The most distinctive residue at this site on the MmcQ-like protein from Pedobacter was a phenylalanine, set on a helical surface that mixed hydrophobic side chains with aspartates. The binder was a nanobody, numbered here sequentially along its chain and not by an antibody scheme.

Target sequence: MITAAWIESVCLDFEGVTEHPHFDKKAFKFKNRIFATLDFERGKLSIKLSEIDQSVFCDFQPEKIYRANGAWGKQGWTIFAFNTLKSAMLIDALTLGYVMISQNKNKLS

Starting nanobody: QVQLVESGGGLVQAGGSLRLSCAASGSISSFYFLGWYRQAPGKQRELVAAIFLSTSTNYADSVKGRFTLSRDNAKNTVYLQMNSLKPEDTAVYYCNVAGSARYWGQGTQVTVSS

A model of the two together, with the target as the first chain:
Amino acid sequence: MITAAWIESVCLDFEGVTEHPHFDKKAFKFKNRIFATLDFERGKLSIKLSEIDQSVFCDFQPEKIYRANGAWGKQGWTIFAFNTLKSAMLIDALTLGYVMISQNKNKLS
Amino acid sequence: QVQLVESGGGLVQAGGSLRLSCAASGSISSFYFLGWYRQAPGKQRELVAAIFLSTSTNYADSVKGRFTLSRDNAKNTVYLQMNSLKPEDTAVYYCNVAGSARYWGQGTQVTVSS
């Protein structure tokens, strides 16, 4: 079972990431830029992904992983219904979101 | 630039097996996504099977238990073992890899006769 506490621990394990309240959600930031938000009440995790990464995840599980509405989706915001997804997939998605915001892509090898 | 070359398609009777191969012109270890898509006549292209960050594998519900995706990093090749084939598996199968860019093969035809 994927819990909010587990998602928080995964996010906070990334170097330089901090957790902040964001309206009725939690935001995860790198250098004051948000890359993920957790809507625990609705079971949604929103992650900002590159265009390529967004398309790959949305292809994977289109009923459970989908673009945010409107301009947010076009900017890369991707919604994950995390209660029904495998934990490994969420780790992969969060890692790619972190790489994009931190530009640590070359250090993931 | 990476080029992908698919092989192993063909005509097979229902219940039969085929093994598709996708040979890459460069290292596949630099891509976090390695997958097979298919497109049947009159239908949208759909993801069939994929390996994600070398550790996660996912399959379309319609092929679970029948298809197995694998990779050989030394040969820079991705495979799709297709068992218990059904006429509805008839499609053009495309190899795809993704990382900083997304590359597609030209496709290989799989035809399953009843």
């Amino acid at each position: 079972m994927i819990t909010a506490a587990w998602i928080e621990s995964v996010c906070l394990d990334f170097e330089g990431v901090t957790e902040h309240p964001h309206f009725d959600k939690k935001a995860f930031k790198f250098k004051n830029r948000i890359f993920a938000t957790l809507d625990f009440e609705r079971g949604k995790l929103s992650i900002k992904l590159s265009e390529i990464d967004q398309s790959v995840f949305c292809d994977f599980q289109p009923e459970k992983i989908y673009r945010a509405n409107g301009a947010w989706g076009k900017q890369g915001w991707t919604i994950f219904a995390f209660n029904t997804l495998k934990s490994a997939m969420l780790i992969d998605a969060l890692t790619l979101g972190y790489v994009m915001i931190s530009q640590n892509k070359n250090k993931l090898s | 630039q990476v080029q992908l070359v698919e092989s192993g398609g063909g005509l097979v009777q229902a219940g039969g097996s085929l093994r598709l191969s996708c040979a890459a012109s460069g290292s596949i270890s630099s891509f976090y996504f390695l997958g097979w898509y298919r497109q049947a006549p009159g239908k949208q292209r759909e993801l069939v099977a994929a390996i994600f960050l070398s550790t996660s594998t996912n399959y379309a519900d319609s092929v679970k238990g029948r298809f197995t995706l694998s990779r050989d990093n030394a040969k820079n090749t991705v495979y799709l073992q297709m068992n218990s084939l059904k006429p509805e598996d008839t499609a053009v199968y495309y190899c795809n890899v993704a990382g900083s860019a997304r590359y597609w093969g030209q496709g290989t035809q799989v035809t399953v006769s009843s």

That phenylalanine, target Phe60, lay against the binder's Leu47, Ala50, Phe52 and Asn58. Nearby, target Asp59 hydrogen-bonded to binder Tyr37 and formed a salt bridge with binder Arg102. All structures and outcomes here were computed from modelled interfaces, and none was measured. Each step was made on the baseline, meaning the best design up to that point.

## Step 1: S100T

Ser100 in CDR3 only grazed target Ile52. The S100T variant's predicted affinity for the target was about the same. The threonine rested against target Lys105, a contact that apparently added little, and the starting design remained the baseline.

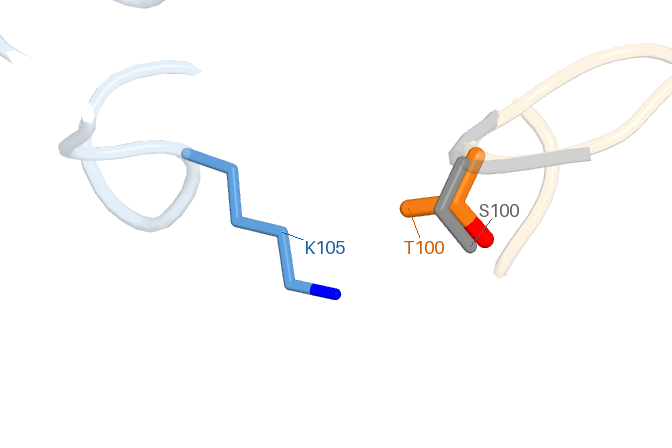
S100T beside target Lys105, with the old side chain in gray, the new one in orange and the target in blue. Each close-up shows one of several predicted models, with close polar atoms joined by dashes; only those that persist from model to model count as bonds in the text.

## Step 2: Y32K+F33Y+S56N

In CDR1, Tyr32 hydrogen-bonded to target Asp53 and packed against it and Leu96, while Phe33 touched target Val56. Ser56 in CDR2 hydrogen-bonded to target Asp92. With these replacements, the binder was predicted to bind more strongly, and this became the baseline.

Lys32 formed a salt bridge with target Asp53. Tyr33 hydrogen-bonded to the same aspartate and packed against it, Val56 and Phe57. Asn56 kept the bond to target Asp92, and binder Thr57 and Asn58 gained bonds to target Lys86. A positive charge and a hydroxyl plausibly suited Asp53, though the replacements arrived together and none can take sole credit.

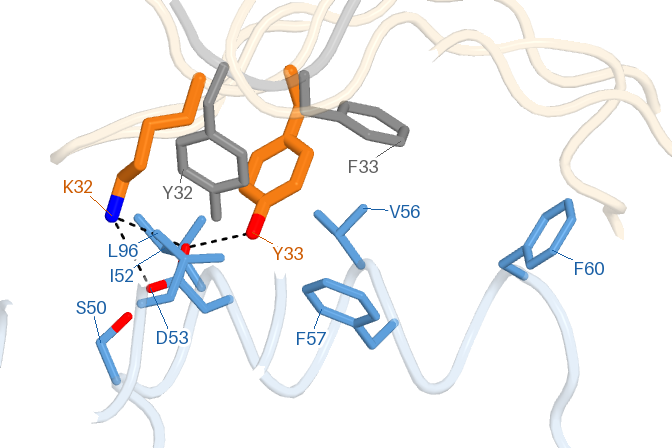
Y32K+F33Y with target Asp53, Val56, Phe57 and Leu96.

## Step 3: L53Y

Now consider L53Y, at a CDR2 leucine that packed on target Asp92 and Leu96. It hurt predicted binding badly and was dropped. The tyrosine found no stable contact, and binder Thr57 and Asn58 lost their bonds to target Lys86. The loop, as it then stood, may have been unable to seat the larger ring.

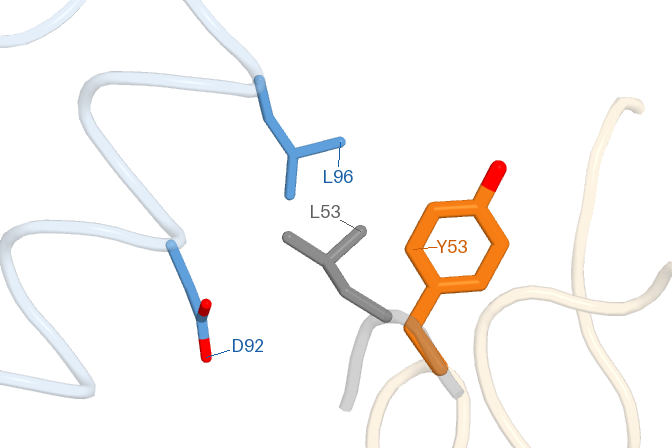
L53Y near target Asp92 and Leu96.

## Step 4: Y33V

Tyr33 bonded to target Asp53 and lay against Val56 and Phe57. The Y33V variant's predicted affinity fell sharply, so the baseline stood. No reliable binding pose emerged. Valine has neither the ring nor the hydroxyl, and was probably too short to cover this patch.

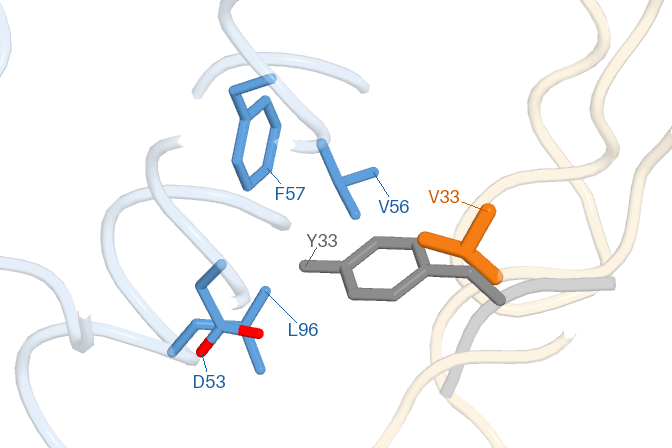
Y33V with target Asp53, Val56, Phe57 and Leu96.

## Step 5: L53Y+T55G+N58G

Within CDR2, Leu53 touched target Asp92 and Leu96, and Thr55 had no lasting contact. Asn58 packed on target Phe60 and Met89 and bonded to Lys86. Edited this way, the binder was expected to bind more tightly, and it became the baseline.

This time Tyr53 lay across target Asp92, Thr95, Leu96 and Leu108. Binder Phe52 gained target Met89 and binder Ser54 bonded to target Asp92, although Tyr33 lost its contact with target Phe57. The glycines themselves made little or no contact. Since L53Y alone had fared badly, one or both glycines probably gave the loop the room or flexibility to place the ring.

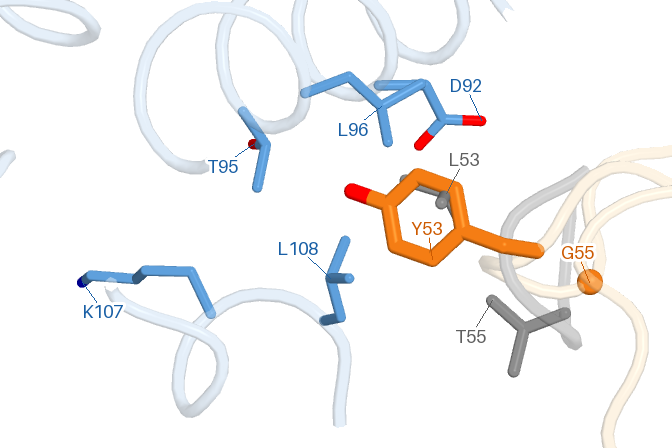
L53Y+T55G with target Asp92, Thr95, Leu96 and Leu108.

## Step 6: G99P

Take G99P, in CDR3, where the glycine just brushed target Ile52. It did severe harm to predicted binding and was not kept. The nanobody adopted a different pose, with Pro99 against target Phe14 and bonded through its backbone to target Tyr98. Proline restricts the backbone and may have disrupted the loop shape that the earlier pose needed.

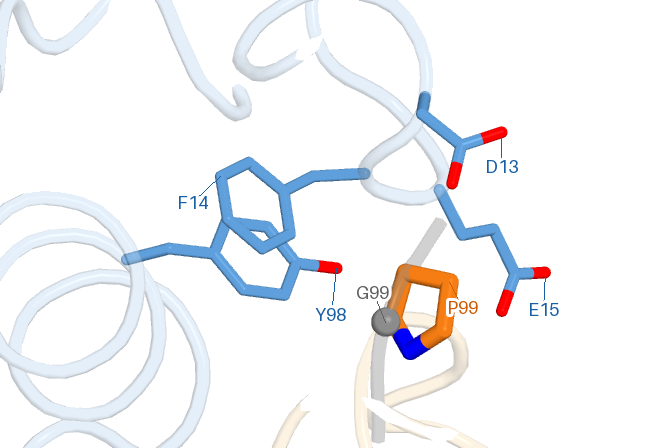
G99P near target Phe14 and Tyr98, with the old binder laid onto the new pose.

## Step 7: F52Y

Phe52 in CDR2 sat among target Val56, Phe57, Phe60 and Met89. The F52Y variant's computed affinity decreased steeply, and the baseline stayed. The complex could not be modelled with confidence. Only a hydroxyl had been added, which suggests a snug, nonpolar pocket with no room or partner for it.

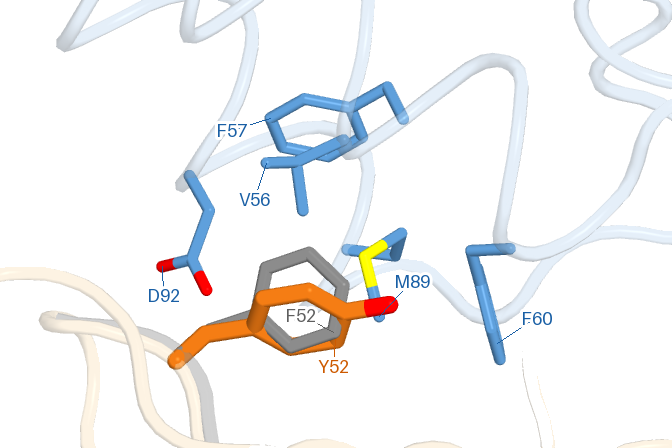
F52Y laid onto the earlier design's pose, among target Val56, Phe57, Phe60 and Met89.

## Step 8: F52Y+Y53L+R102E

Phe52 occupied that pocket, and Tyr53 covered the target surface around Thr95 and Leu96. Arg102 in CDR3 bonded to target Ser55 and formed the salt bridge with Asp59. With these changes, the binder was predicted to bind far less strongly, and they were discarded.

Again there was no dependable pose. Glutamate would be expected to repel target Asp59, but F52Y alone had already done comparable damage, so the cost of reversing the charge remained unknown.

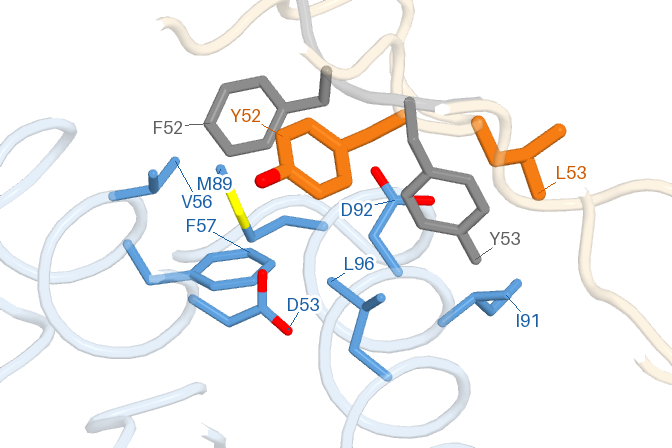
F52Y+Y53L with target Val56, Phe57, Met89, Asp92 and Leu96.

## Step 9: Y33F+N56M+Y59N

On to Y33F+N56M+Y59N. Tyr33 bonded to target Asp53 and packed on Val56, Asn56 bonded to target Asp92, and Tyr59 in CDR2 skimmed target Phe60 and Gln61. The combination hurt predicted binding and was left behind.

Phe33 kept only target Val56, Met56 packed on target Ala88 and Met89, and Asn59 hardly touched the target. Binder Ser54 gained a backbone bond to target Asp92, while Tyr53 lost some packing. Giving up side-chain hydrogen bonds to the aspartates likely cost more than the new contacts returned.

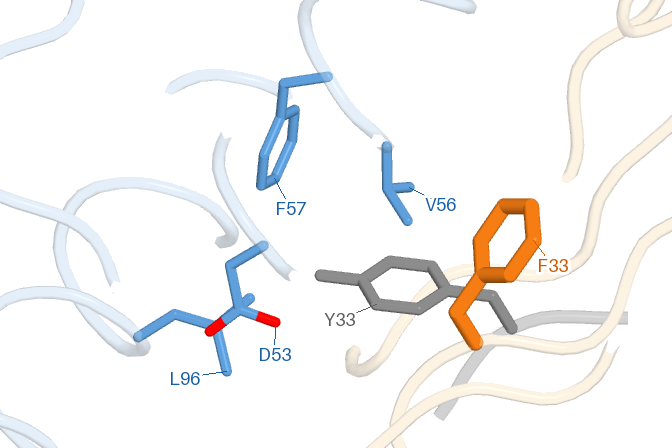
Y33F with target Asp53, Val56, Phe57 and Leu96.

## Step 10: F52I+S54H+S100V

Phe52 filled its hydrophobic pocket, Ser54 bonded to target Asp92, and Ser100 grazed target Ile52. This variant's modelled affinity was much lower, leaving the baseline unchanged.

Binder Ile52 retained only target Phe60. His54 still bonded to target Asp92, and Val100 stayed peripheral. An underfilled pocket was the likeliest explanation, although F52I was not tried alone.

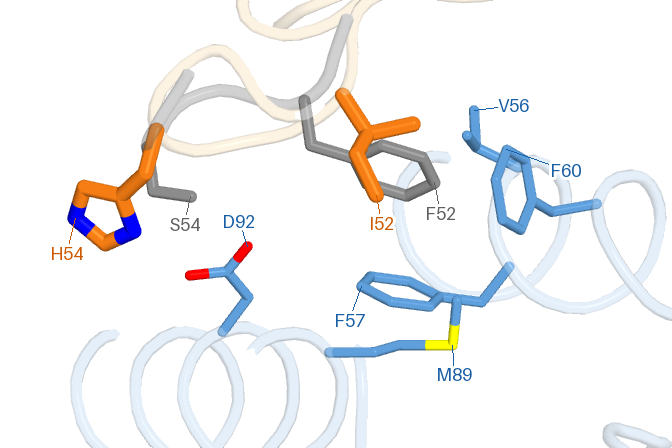
F52I+S54H with target Val56, Phe57, Phe60, Met89 and Asp92.

## Step 11: K32Y+Y53L+N56S

Lys32 held the salt bridge with target Asp53, Tyr53 packed around target Thr95 and Leu96, and Asn56 bonded to target Asp92. Returned to its starting residues at these positions, the binder was expected to bind less strongly, so the baseline held.

The pose shifted. Tyr32 bonded to target Asp53 and packed on Val56 and Leu96, but binder Tyr33 lost its hold on that aspartate. Leu53 had no stable contact and Ser56 only faint ones. Lysine may have shared target Asp53 with Tyr33 better than a second tyrosine could, though the CDR2 losses could also explain the decline.

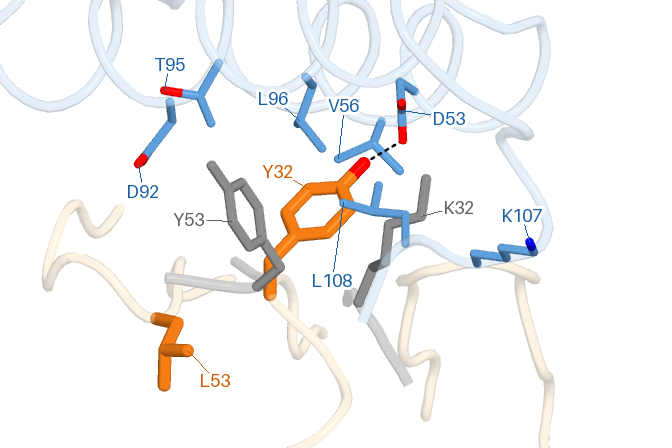
K32Y+Y53L with target Asp53, Val56, Asp92, Thr95 and Leu96.

## Step 12: S54L

Now consider S54L, at the CDR2 serine that hydrogen-bonded to target Asp92. It helped predicted binding greatly and became the baseline.

Leu54 packed on target Ile91, Asp92 and Thr95 and bonded to Asp92 through its backbone. Binder Tyr53 also gained a backbone bond to that aspartate, while giving up packing on it and on target Leu108. The leucine apparently added hydrophobic contact along the helix while the main chain satisfied the carboxylate.

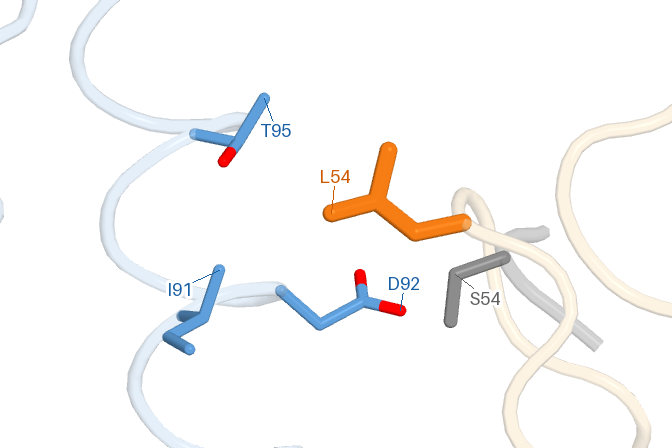
S54L against target Ile91, Asp92 and Thr95.

## Step 13: Y53G+L54Y+A98V

Tyr53 packed on target Thr95 and Leu96, Leu54 on target Ile91, Asp92 and Thr95, and both backbones bonded to Asp92. Ala98 in CDR3 brushed target Ile52. The variant's predicted affinity dropped heavily, and it was set aside.

No trustworthy pose was found. Removing one ring and adding another next door may have spoiled the fit of CDR2 against the helix, but the effects could not be separated.

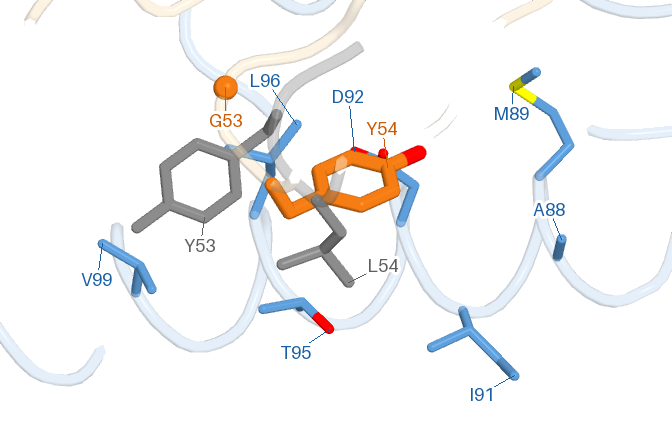
L54Y+Y53G laid onto the earlier design's pose, with target Ile91, Asp92, Thr95 and Leu96.

## Step 14: L54Y+N56G+G99N

Leu54 lay against target Ile91, Asp92 and Thr95. Asn56 by now packed on target Ala88 and bonded to its backbone, and Gly99 grazed target Ile52. With these replacements, the binder was predicted to bind much more weakly, and the baseline was retained.

Tyr54 touched target Asp92 and Thr95 but missed Ile91, and the backbone bonds from binder positions 53 and 54 disappeared. Gly56 lost target Ala88, while Asn99 remained marginal. The bulkier ring, the missing asparagine or both probably unseated the loop.

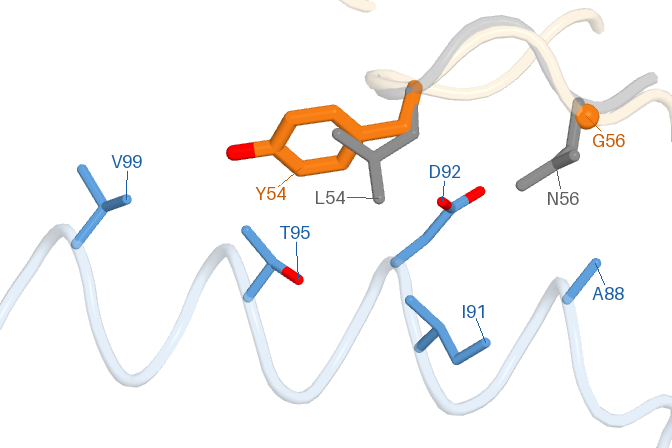
L54Y+N56G with target Ala88, Ile91, Asp92 and Thr95.

## Step 15: Y33E+G99N+A101L

Take Y33E+G99N+A101L. Tyr33 bonded to target Asp53 and packed on Val56, while Gly99 and Ala101 in CDR3 scarcely reached target Ile52. The set was very harmful to predicted binding and was not carried forward.

The model gave no reliable pose. Glutamate would remove the ring and put a negative charge beside target Asp53, making it the main suspect, though the CDR3 changes may have contributed.

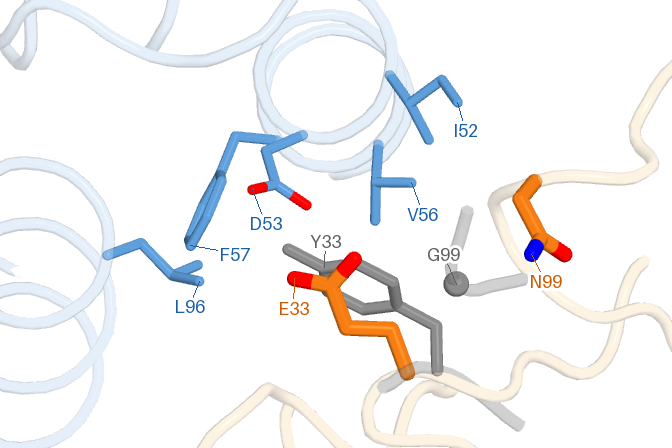
Y33E+G99N with target Ile52, Asp53, Val56 and Phe57.

## Step 16: F52V+Y53D+G58D

Phe52 sat in its pocket, Tyr53 packed on target Thr95 and Leu96 with its backbone bonded to Asp92, and Gly58 just touched target Phe60. This variant's computed affinity decreased greatly, so the baseline stayed.

It too lacked a convincing pose. Valine would probably underfill the pocket, and the new aspartates would bring negative charge to an already acidic surface. Either could have been enough.

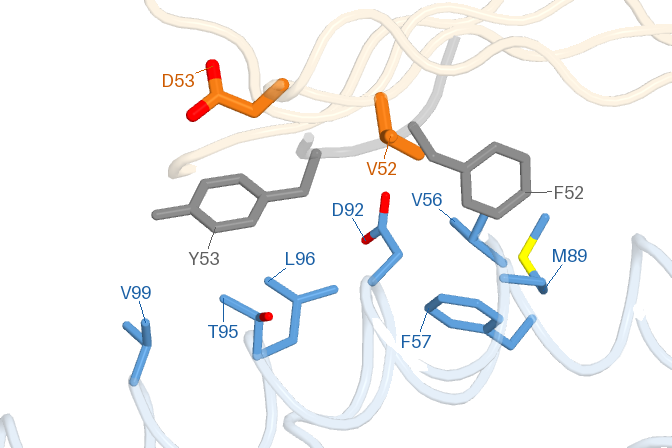
F52V+Y53D laid onto the earlier design's pose, with target Val56, Phe57, Met89, Asp92 and Leu96.

## The design and its site

The best design came from step 12 and carried Y32K+F33Y+L53Y+S54L+T55G+S56N+N58G. Its interface was modelled with confidence, and it was predicted to bind far better than the start.

Final nanobody: QVQLVESGGGLVQAGGSLRLSCAASGSISSFKYLGWYRQAPGKQRELVAAIFYLGNTGYADSVKGRFTLSRDNAKNTVYLQMNSLKPEDTAVYYCNVAGSARYWGQGTQVTVSS

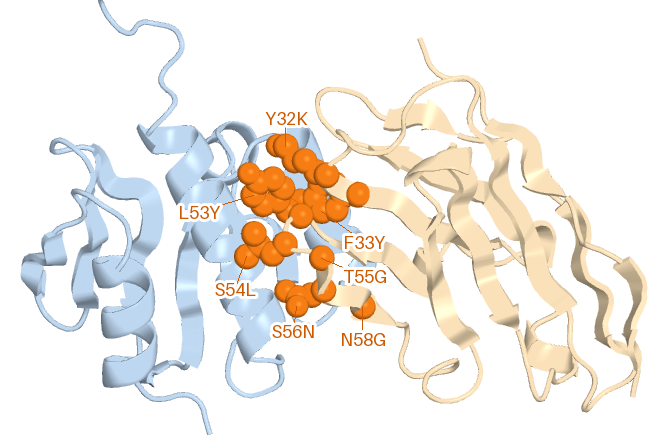
The final complex, with the target in pale blue, the binder in pale orange and the side chains that differ from the start as orange spheres.

The predictions favored a hydrophobic center with polar partners for the surrounding aspartates. Phenylalanine at binder position 52 best suited the pocket of target Val56, Phe57, Phe60 and Met89. Target Asp53 was best served by binder Lys32 and Tyr33, a positive charge beside a hydrogen-bonding ring. Binder Tyr37 and Arg102 held target Asp59, and Leu47 packed on Phe60, though none of these was varied alone.

Along the helix bearing target Asp92, the models favored leucine at binder position 54, the clearest single gain, and asparagine at 56. They favored tyrosine at 53 only in the company of the glycines at 55 and 58. That arrangement laid side chains against target Ile91, Thr95 and Leu96 and offered backbone hydrogen bonds to Asp92.

The predictions argued against a hydroxyl or a smaller side chain at binder position 52, loss of the ring at 33 and proline at 99. Tyrosine at 54 and acidic residues near the target's aspartates also looked unfavorable, though they were tried only in combinations.